Scientist: The target is a NifU C-terminal domain-containing protein of the NIF system for FeS cluster assembly, from unclassified Enterobacteriaceae: MNKKIEQNNNIQKLETQIRSYIINIINPILLKHGGSLQLKTVTIEKVALVKFVGGCQGCAMSQHTLNNWIVKELLNNFTELTNVQDITIHDINHFTYYK

The starting binder is a nanobody, numbered sequentially along its chain: QVQLVESGGGPVEAGGSLRLSCAASGRDLDKYFMAWFRQAPGKEREFLSVLIVSGGLTSIADSVKGRFTMSRDPAKITVYLQMNGLKPEDTAVYYCAAVLSRRVKGFTNPADYDDWGQGTQVTVSS

Folding the sequences together gives this model.
């Protein structure tokens, strides 16, 4: 039995479960507010890398508070994850330095 | 495994407003999705809105958008449905429903929810 193949299959299963939760539950709610969440990948260390797209119009909370809450919700619902990391700022910084 | 009690229904004239309350009791209430549905005579239960209790994020059905708003009391586990500009077609029994966040598979169908209140009647006269 190849442990490396089995570990990769377990990561892909976890990734599929997280992506399904995002697509079927979180994003239909966020889309009503003009935003969405993308799962980029789940690392071998079981870190979910996520990107926030758009905002949260008409929400009672700031964008920062919303992002932190979503990170917390993912960790609570997917206990195999070691962390959730917001990578949105890194993508924006490559293109926002032009004046 | 949460108990839900609706209140605030009653008669109201067309164009009027009502605020419905749903008091929840039980364990781990901050880990629930809570929703409002309504059922007019002879019709199926219709989704109105959902609230994720832990963060307060809501979604409202297009049919009542702009007239109905769902919210919660941050000090206690009570959710509200504010209904403005009421019309005779809003006459129905209004239900509060709940499901644990980890069990959520959807949020717009009555079968998505495990716990239900007994309902409160809203009657809108012309």
């Amino acid at each position: 039995m190849n442990k490396k193949i089995e570990q990769n299959n377990n990561i892909q299963k976890l990734e599929t479960q997280i992506r399904s939760y995002i697509i079927n539950i979180i994003n239909p709610i966020l889309l009503k507010h003009g935003g969405s969440l993308q799962l980029k990948t789940v690392t071998i260390e079981k870190v979910a890398l996520v990107k926030f797209v758009g905002g949260c119009q008409g929400c009672a909370m700031s964008q920062h508070t919303l992002n932190n809450w979503i990170v917390k919700e993912l960790l609570n619902n997917f206990t195999e994850l070691t962390n959730v990391q917001d990578i949105t700022i890194h993508d924006i910084n490559h293109f926002t330095y032009y004046k | 495994q949460v108990q839900l009690v609706e209140s605030g229904g009653g008669p109201v004239e067309a164009g009027g407003s009502l605020r419905l309350s749903c008091a929840a009791s039980g364990r781990d209430l901050d880990k629930y999705f809570m929703a409002w549905f309504r059922q007019a005579p002879g019709k199926e239960r219709e989704f109105l809105s959902v609230l994720i209790v832990s963060g307060g994020l809501t979604s409202i059905a297009d049919s009542v958008k702009g007239r109905f708003t769902m919210s919660r009391d941050p000090a206690k586990i009570t959710v509200y449905l504010q209904m403005n500009g009421l019309k005779p077609e809003d006459t129905a029994v209004y239900y509060c429903a709940a499901v644990l966040s980890r069990r959520v598979k959807g949020f717009t169908n009555p079968a998505d929810y495990d716990d239900w209140g007994q309902g409160t009647q809203v009657t809108v006269s012309s």

Where do they meet?

Colleague: On a mostly helical face of the target. The binder's CDR loops cover the hydrophobic target residues I25, P28, I29 and W69, with polar contacts to H33, E73, N76 and N77. Binder framework residues I60 and D62 engage target K32. The structures and outcomes are all predictions, with no experimental affinity data behind them.

Scientist: The first mutant is V104->I in CDR3, where valine rests against target I25. What happens?

Colleague: It outperforms the start in silico and becomes the working design. Isoleucine meets the same target residue, and its extra carbon probably fills the space more snugly.

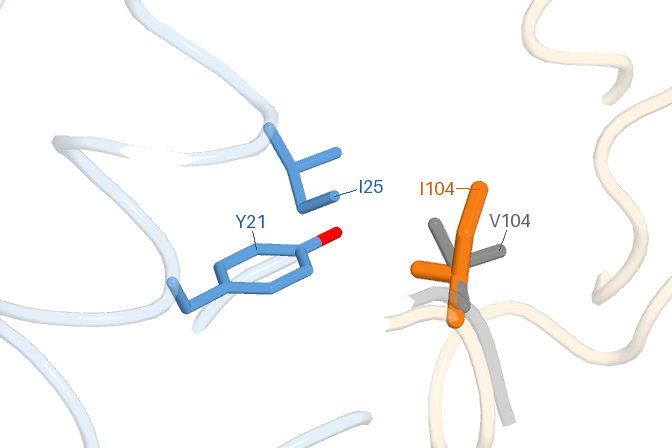
V104->I near target Y21 and I25, with the old side chain gray, the new one orange and target residues blue. In every panel, a dashed line is a polar contact in that particular model; the description keeps to bonds found in a majority of the models.

Scientist: What about R102->G, I104->V and G106->T together in CDR3? R102 lies against target N77 and makes a backbone hydrogen bond with it, I104 contacts target I25, and G106 grazes I25.

Colleague: The combination is predicted to be severely damaging, with no reliable placement of the binder. Valine already served at 104 in the start, so I suspect the lost arginine or the bulk added at 106, though neither is isolated.

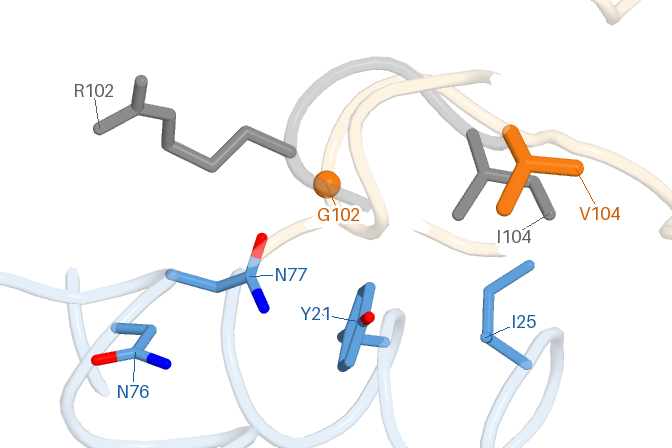
R102->G and I104->V with target Y21, I25, N76 and N77.

Scientist: Take L57->V and T58->S in CDR2, plus I104->P. L57 touches target I29 and H33, T58 has a backbone hydrogen bond to H33, and I104 covers target I25.

Colleague: The modelled interaction gets much weaker, and the binding geometry becomes uncertain. Shorter CDR2 side chains may leave gaps, or proline may distort CDR3.

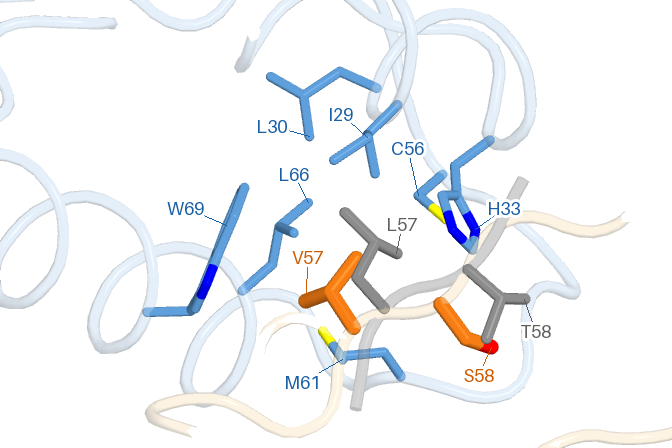
L57->V and T58->S among target I29, L30, H33, C56, M61, L66 and W69.

Scientist: And I52->W, S54->K and S59->Q in CDR2? I52 sits against target I29 and W69, S54 hydrogen-bonds to target W69 and E73, and S59 touches I29.

Colleague: This mutant underperforms badly in silico, yielding no trustworthy complex. Every replacement is larger, so crowding is plausible, even though lysine could in principle pair with target E73.

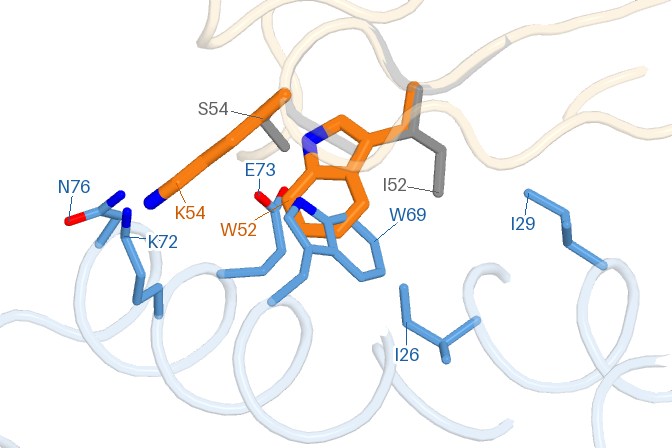
I52->W and S54->K laid onto the earlier pose, with target I26, I29, W69, K72, E73 and N76.

Scientist: In CDR1, F33 leans on target I25. How does F33->P fare?

Colleague: It is predicted to be very damaging, and the binder finds no convincing position. Proline has less reach and no backbone NH, so it may both uncover target I25 and disturb the base of the loop.

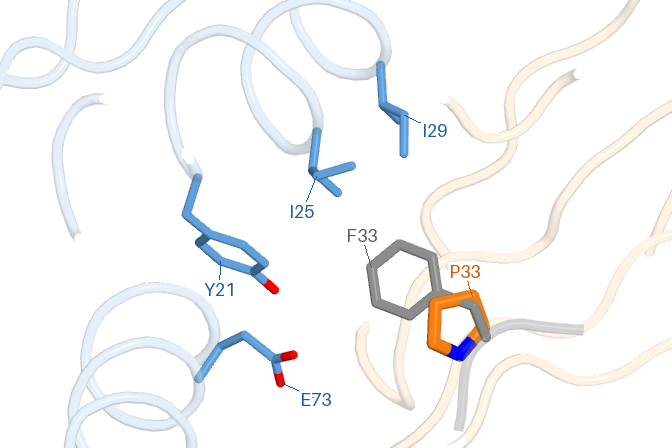
F33->P laid onto the earlier pose, with target Y21, I25, I29 and E73.

Scientist: What does L57->P do on its own, replacing the leucine against target I29 and H33?

Colleague: It is predicted to be tolerated, about level with the working design, which keeps leucine. Proline holds those contacts and adds target C56, L66 and W69. However, binder I52 loses target I29, and binder S54 and S101 lose hydrogen bonds to target E73. The gains and losses may cancel.

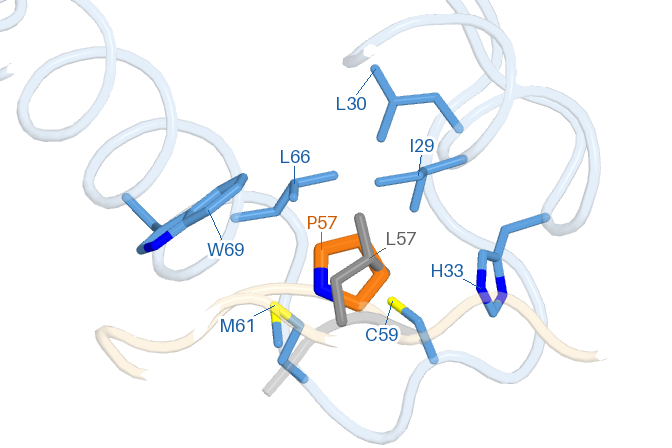
L57->P with target I29, L30, H33, C59, M61, L66 and W69.

Scientist: G106 in CDR3 only brushes target I25. What comes of G106->W?

Colleague: A much weaker modelled interaction, without a dependable binding mode. There may be no room for an indole, or the loop may need a backbone shape that glycine adopts most easily.

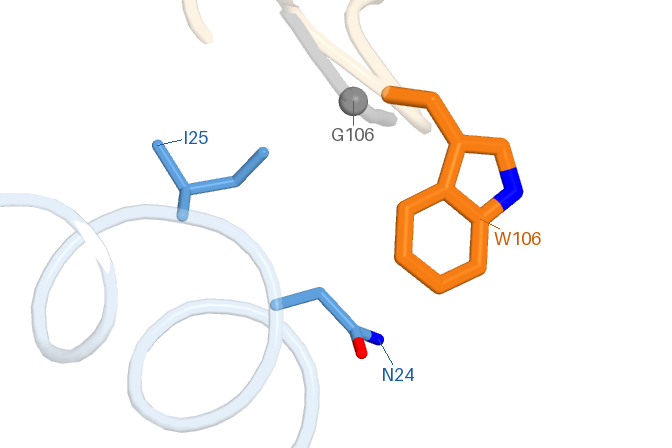
G106->W laid onto the earlier pose, beside target N24 and I25.

Scientist: Consider F33->L, L57->P and Y113->F. F33 contacts target I25, L57 contacts target I29 and H33, and Y113 in CDR3 has no steady partner on the target.

Colleague: The set is predicted to be advantageous, and all three enter the working design. L33 still meets target I25, P57 touches target I29, L30, H33 and C56, and F113 has no lasting contact. Binder S101 gives up its hydrogen bond to target E73 and settles against Y21, while binder R102 gains one to target Q17 and rearranges its bonding to N77. The loops may seat better together. L57->P alone was neutral, so no single substitution can take the credit.

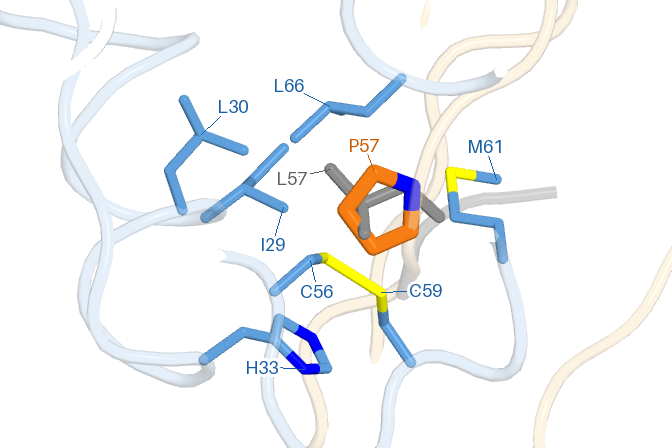
L57->P with target I29, L30, H33, C56, C59, M61 and L66.

Scientist: How about G56->Y in CDR2, where glycine skims target M61 and W69?

Colleague: It underperforms by a wide margin in silico, and the complex cannot be placed with confidence. This turn probably needs glycine's flexibility or small size.

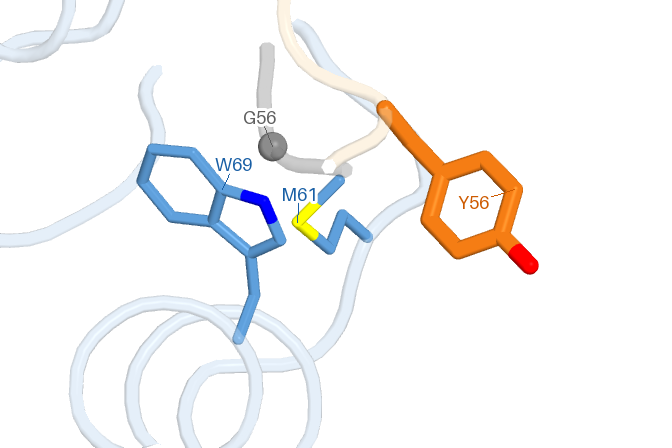
G56->Y beside target M61 and W69.

Scientist: D30 in CDR1 makes a backbone hydrogen bond with target N76. What about D30->E?

Colleague: The modelled interaction is essentially unchanged, and the working design keeps aspartate. Glutamate lacks that bond and only just reaches target E73, which suggests this edge contact contributes little.

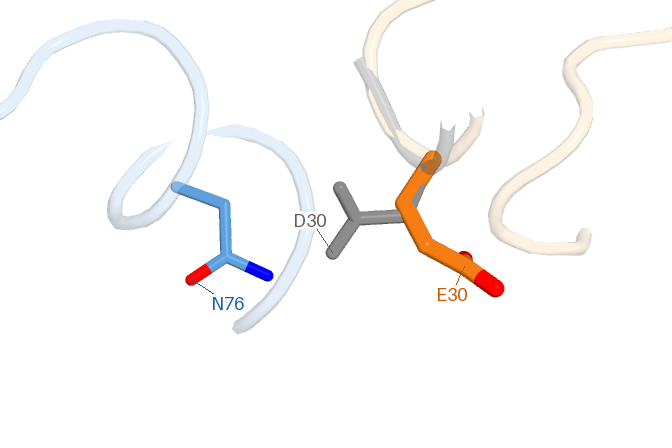
D30->E near target N76.

Scientist: Now I52->V, S101->E and F107->G. I52 contacts target I29 and W69. In CDR3, S101 touches target Y21 and hydrogen-bonds to N77, and F107 spans target I25, P28 and I29.

Colleague: Together they are predicted to be highly damaging, leaving no credible arrangement. Removing the phenyl ring and shortening residue 52 would strip hydrophobic cover, and glutamate may be repelled by target E73. Their shares can't be separated.

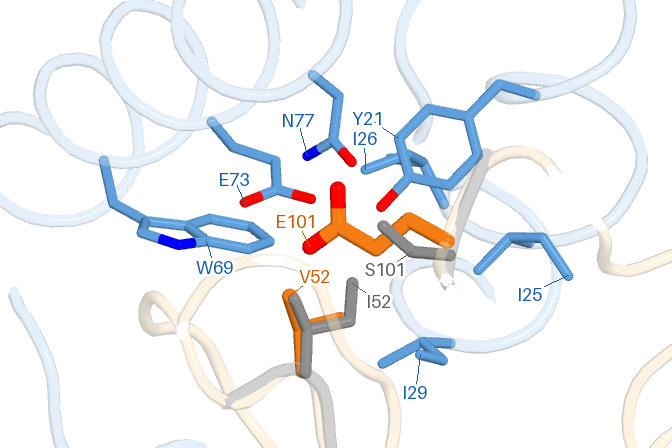
I52->V and S101->E laid onto the earlier pose, with target Y21, I25, I26, I29, W69, E73 and N77.

Scientist: What follows from P57->S, S59->D and F107->N? P57 lies against target I29, L30, H33 and C56, S59 against I29, and F107 across target I25, P28 and I29.

Colleague: The modelled interaction gets far weaker, and the binder lands somewhere else. S57 grazes target K40 and T41, D59 forms a salt bridge with target K51 and touches I89, and N107 meets target I87. Putting polar or charged groups all around target I29 probably spoils the original site, and the new salt bridge doesn't compensate.

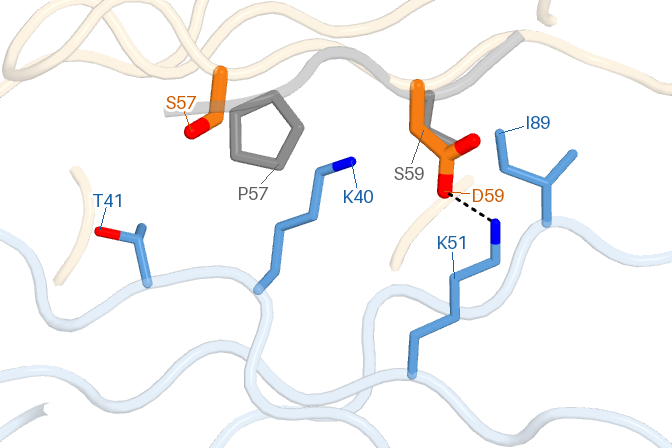
P57->S and S59->D, with the old binder laid onto the new pose, near target K40, T41, K51 and I89.

Scientist: And I52->M, G56->E and S59->N? I52 touches target I29 and W69, G56 lightly meets target M61 and W69, and S59 touches I29.

Colleague: In silico the mutant underperforms heavily, with no reliable docking. Losing G56 could be enough, given the result with tyrosine, but the larger asparagine or more flexible methionine could also contribute.

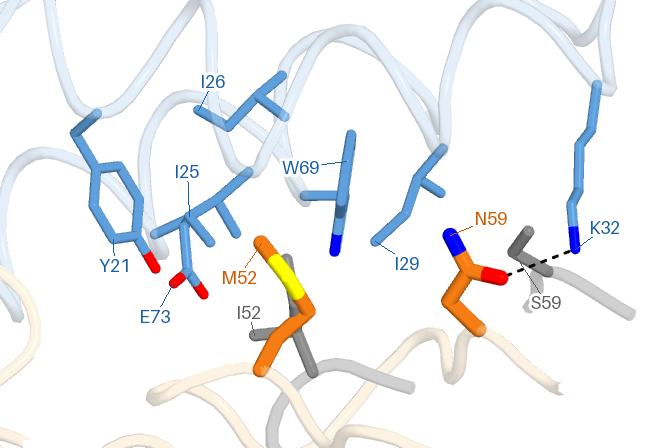
I52->M and S59->N with target Y21, I25, I26, I29, K32, W69 and E73.

Scientist: What about S101->Y alone? The serine contacts target Y21 and hydrogen-bonds to N77.

Colleague: That is predicted to be severely damaging, and no well-defined complex emerges. Tyrosine retains a hydroxyl but carries it on a large ring, which probably cannot fit where serine does.

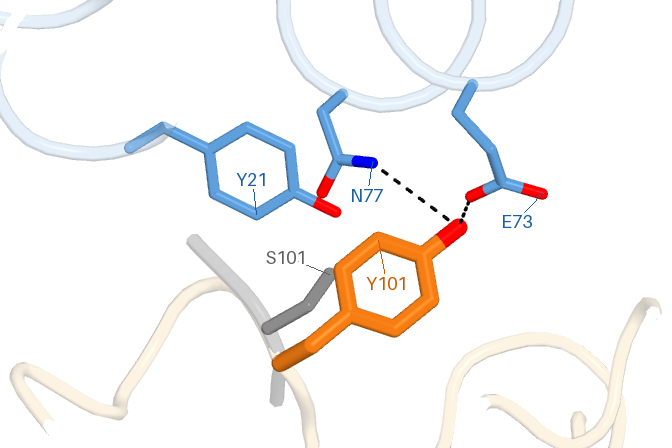
S101->Y among target Y21, E73 and N77.

Scientist: D112 in CDR3 has no steady contact with the target. What does D112->Q do?

Colleague: The modelled interaction gets stronger, so Q112 joins the working design. It makes no steady contact either. Elsewhere, binder I52 gains target I25, S101 switches its hydrogen bond from target N77 to Y21, and R102 comes against Y21 while losing its links to target Q17 and E80. Removing the charge may let CDR3 settle differently, but the contacts don't establish the cause.

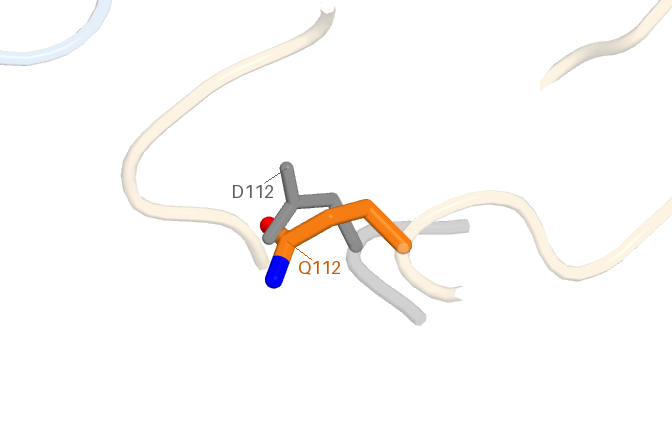
D112->Q, with no target residue close enough to be drawn.

Scientist: Take G56->K, T58->I and F107->Y. G56 skims target M61 and W69, T58 has its backbone hydrogen bond to target H33, and F107 covers target P28 and I29.

Colleague: This mutant underperforms greatly in silico, and the binder shifts. K56 brushes target I29, I58 meets target I25 and P28, and Y107 moves to target N24. Binder R102 regains target Q17 and E80, and I104 makes a backbone hydrogen bond with target S20. But binder V50 and I52 leave target I29, and S54 loses its bond to target W69. The new polar contacts apparently cannot make up for displacing CDR2.

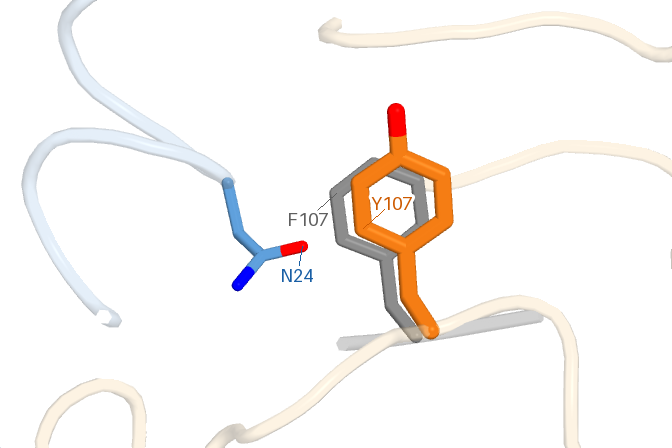
F107->Y near target N24, with the old binder laid onto the new pose.

Scientist: How does I104->L compare, replacing the isoleucine on target I25?

Colleague: The modelled interaction gets weaker, so isoleucine stays. Leucine still touches target I25. Binder S101 regains target N77 and F107 regains I25, but R102 loses target Y21 and K105 loses target N24. Since the two side chains are isomers, shape is the likely cause: branching next to the backbone may position the loop better.

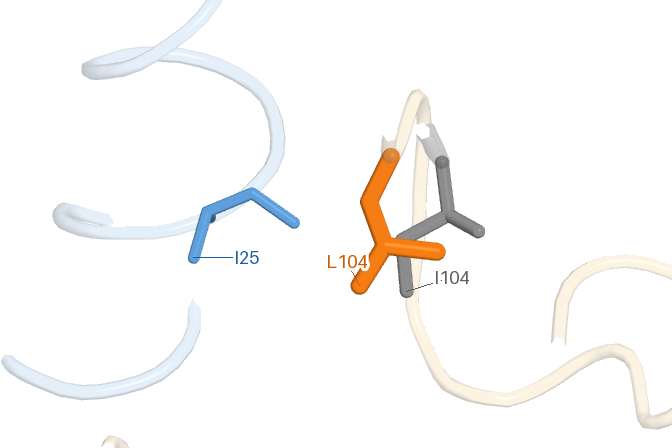
I104->L beside target I25.

Scientist: And K105->P in CDR3, where lysine lies against target N24?

Colleague: It is predicted to be tolerated, with no real gain, and lysine stays. Proline hardly reaches target N24, while binder F107 picks up target I25. The lysine's charge and length seem dispensable.

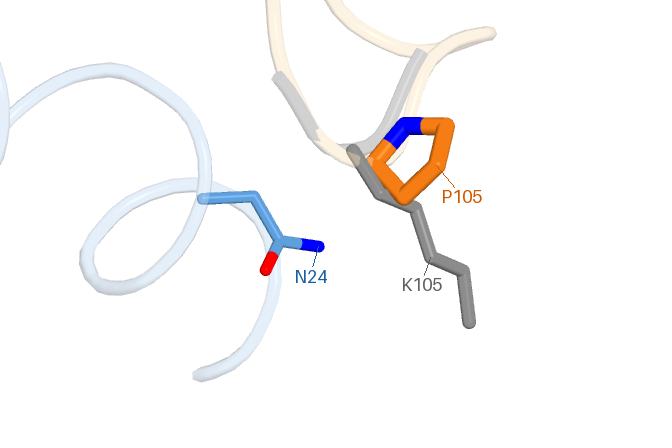
K105->P beside target N24.

Scientist: Which design is best overall?

Colleague: The one carrying F33->L, L57->P, V104->I, D112->Q and Y113->F. It far outperforms the start in silico, with a confidently predicted interface: QVQLVESGGGPVEAGGSLRLSCAASGRDLDKYLMAWFRQAPGKEREFLSVLIVSGGPTSIADSVKGRFTMSRDPAKITVYLQMNGLKPEDTAVYYCAAVLSRRIKGFTNPAQFDDWGQGTQVTVSS

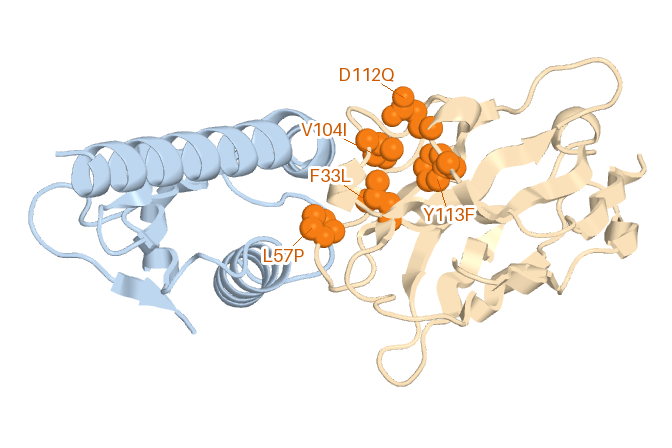
The final complex, with the target pale blue, the binder pale orange and side chains that differ from the start as orange spheres.

Scientist: So what does this target want from a binder?

Colleague: The predictions favor closely fitted hydrophobic cover over target I25, P28, I29 and W69. Binder L33, I52 and I104 surround I25, with isoleucine preferred to valine or leucine at 104. Binder V50, I52, P57 and F107 gather around I29, with P57 extending to target M61 and W69, and F107 to P28.

Around that core they favor small polar residues: binder S54 bonding to target W69 and E73, S59 beside I29, and S101 bonding to Y21. Binder R102 lies across target Y21, N77 and F78. Backbone hydrogen bonds at binder 55, 58 and 60, and the salt bridge from binder D62 to target K32, complete the interface. Several of these residues changed only in groups or not at all, so their individual importance is inferred.

The predictions disfavor large rings at binder 56, 101 and 106, proline at 33, and combinations that crowd CDR2 or remove hydrophobic cover from target I29. Binder 30 and 105 appear more forgiving, and at 112 neutral glutamine is favored over aspartate even without a steady target contact.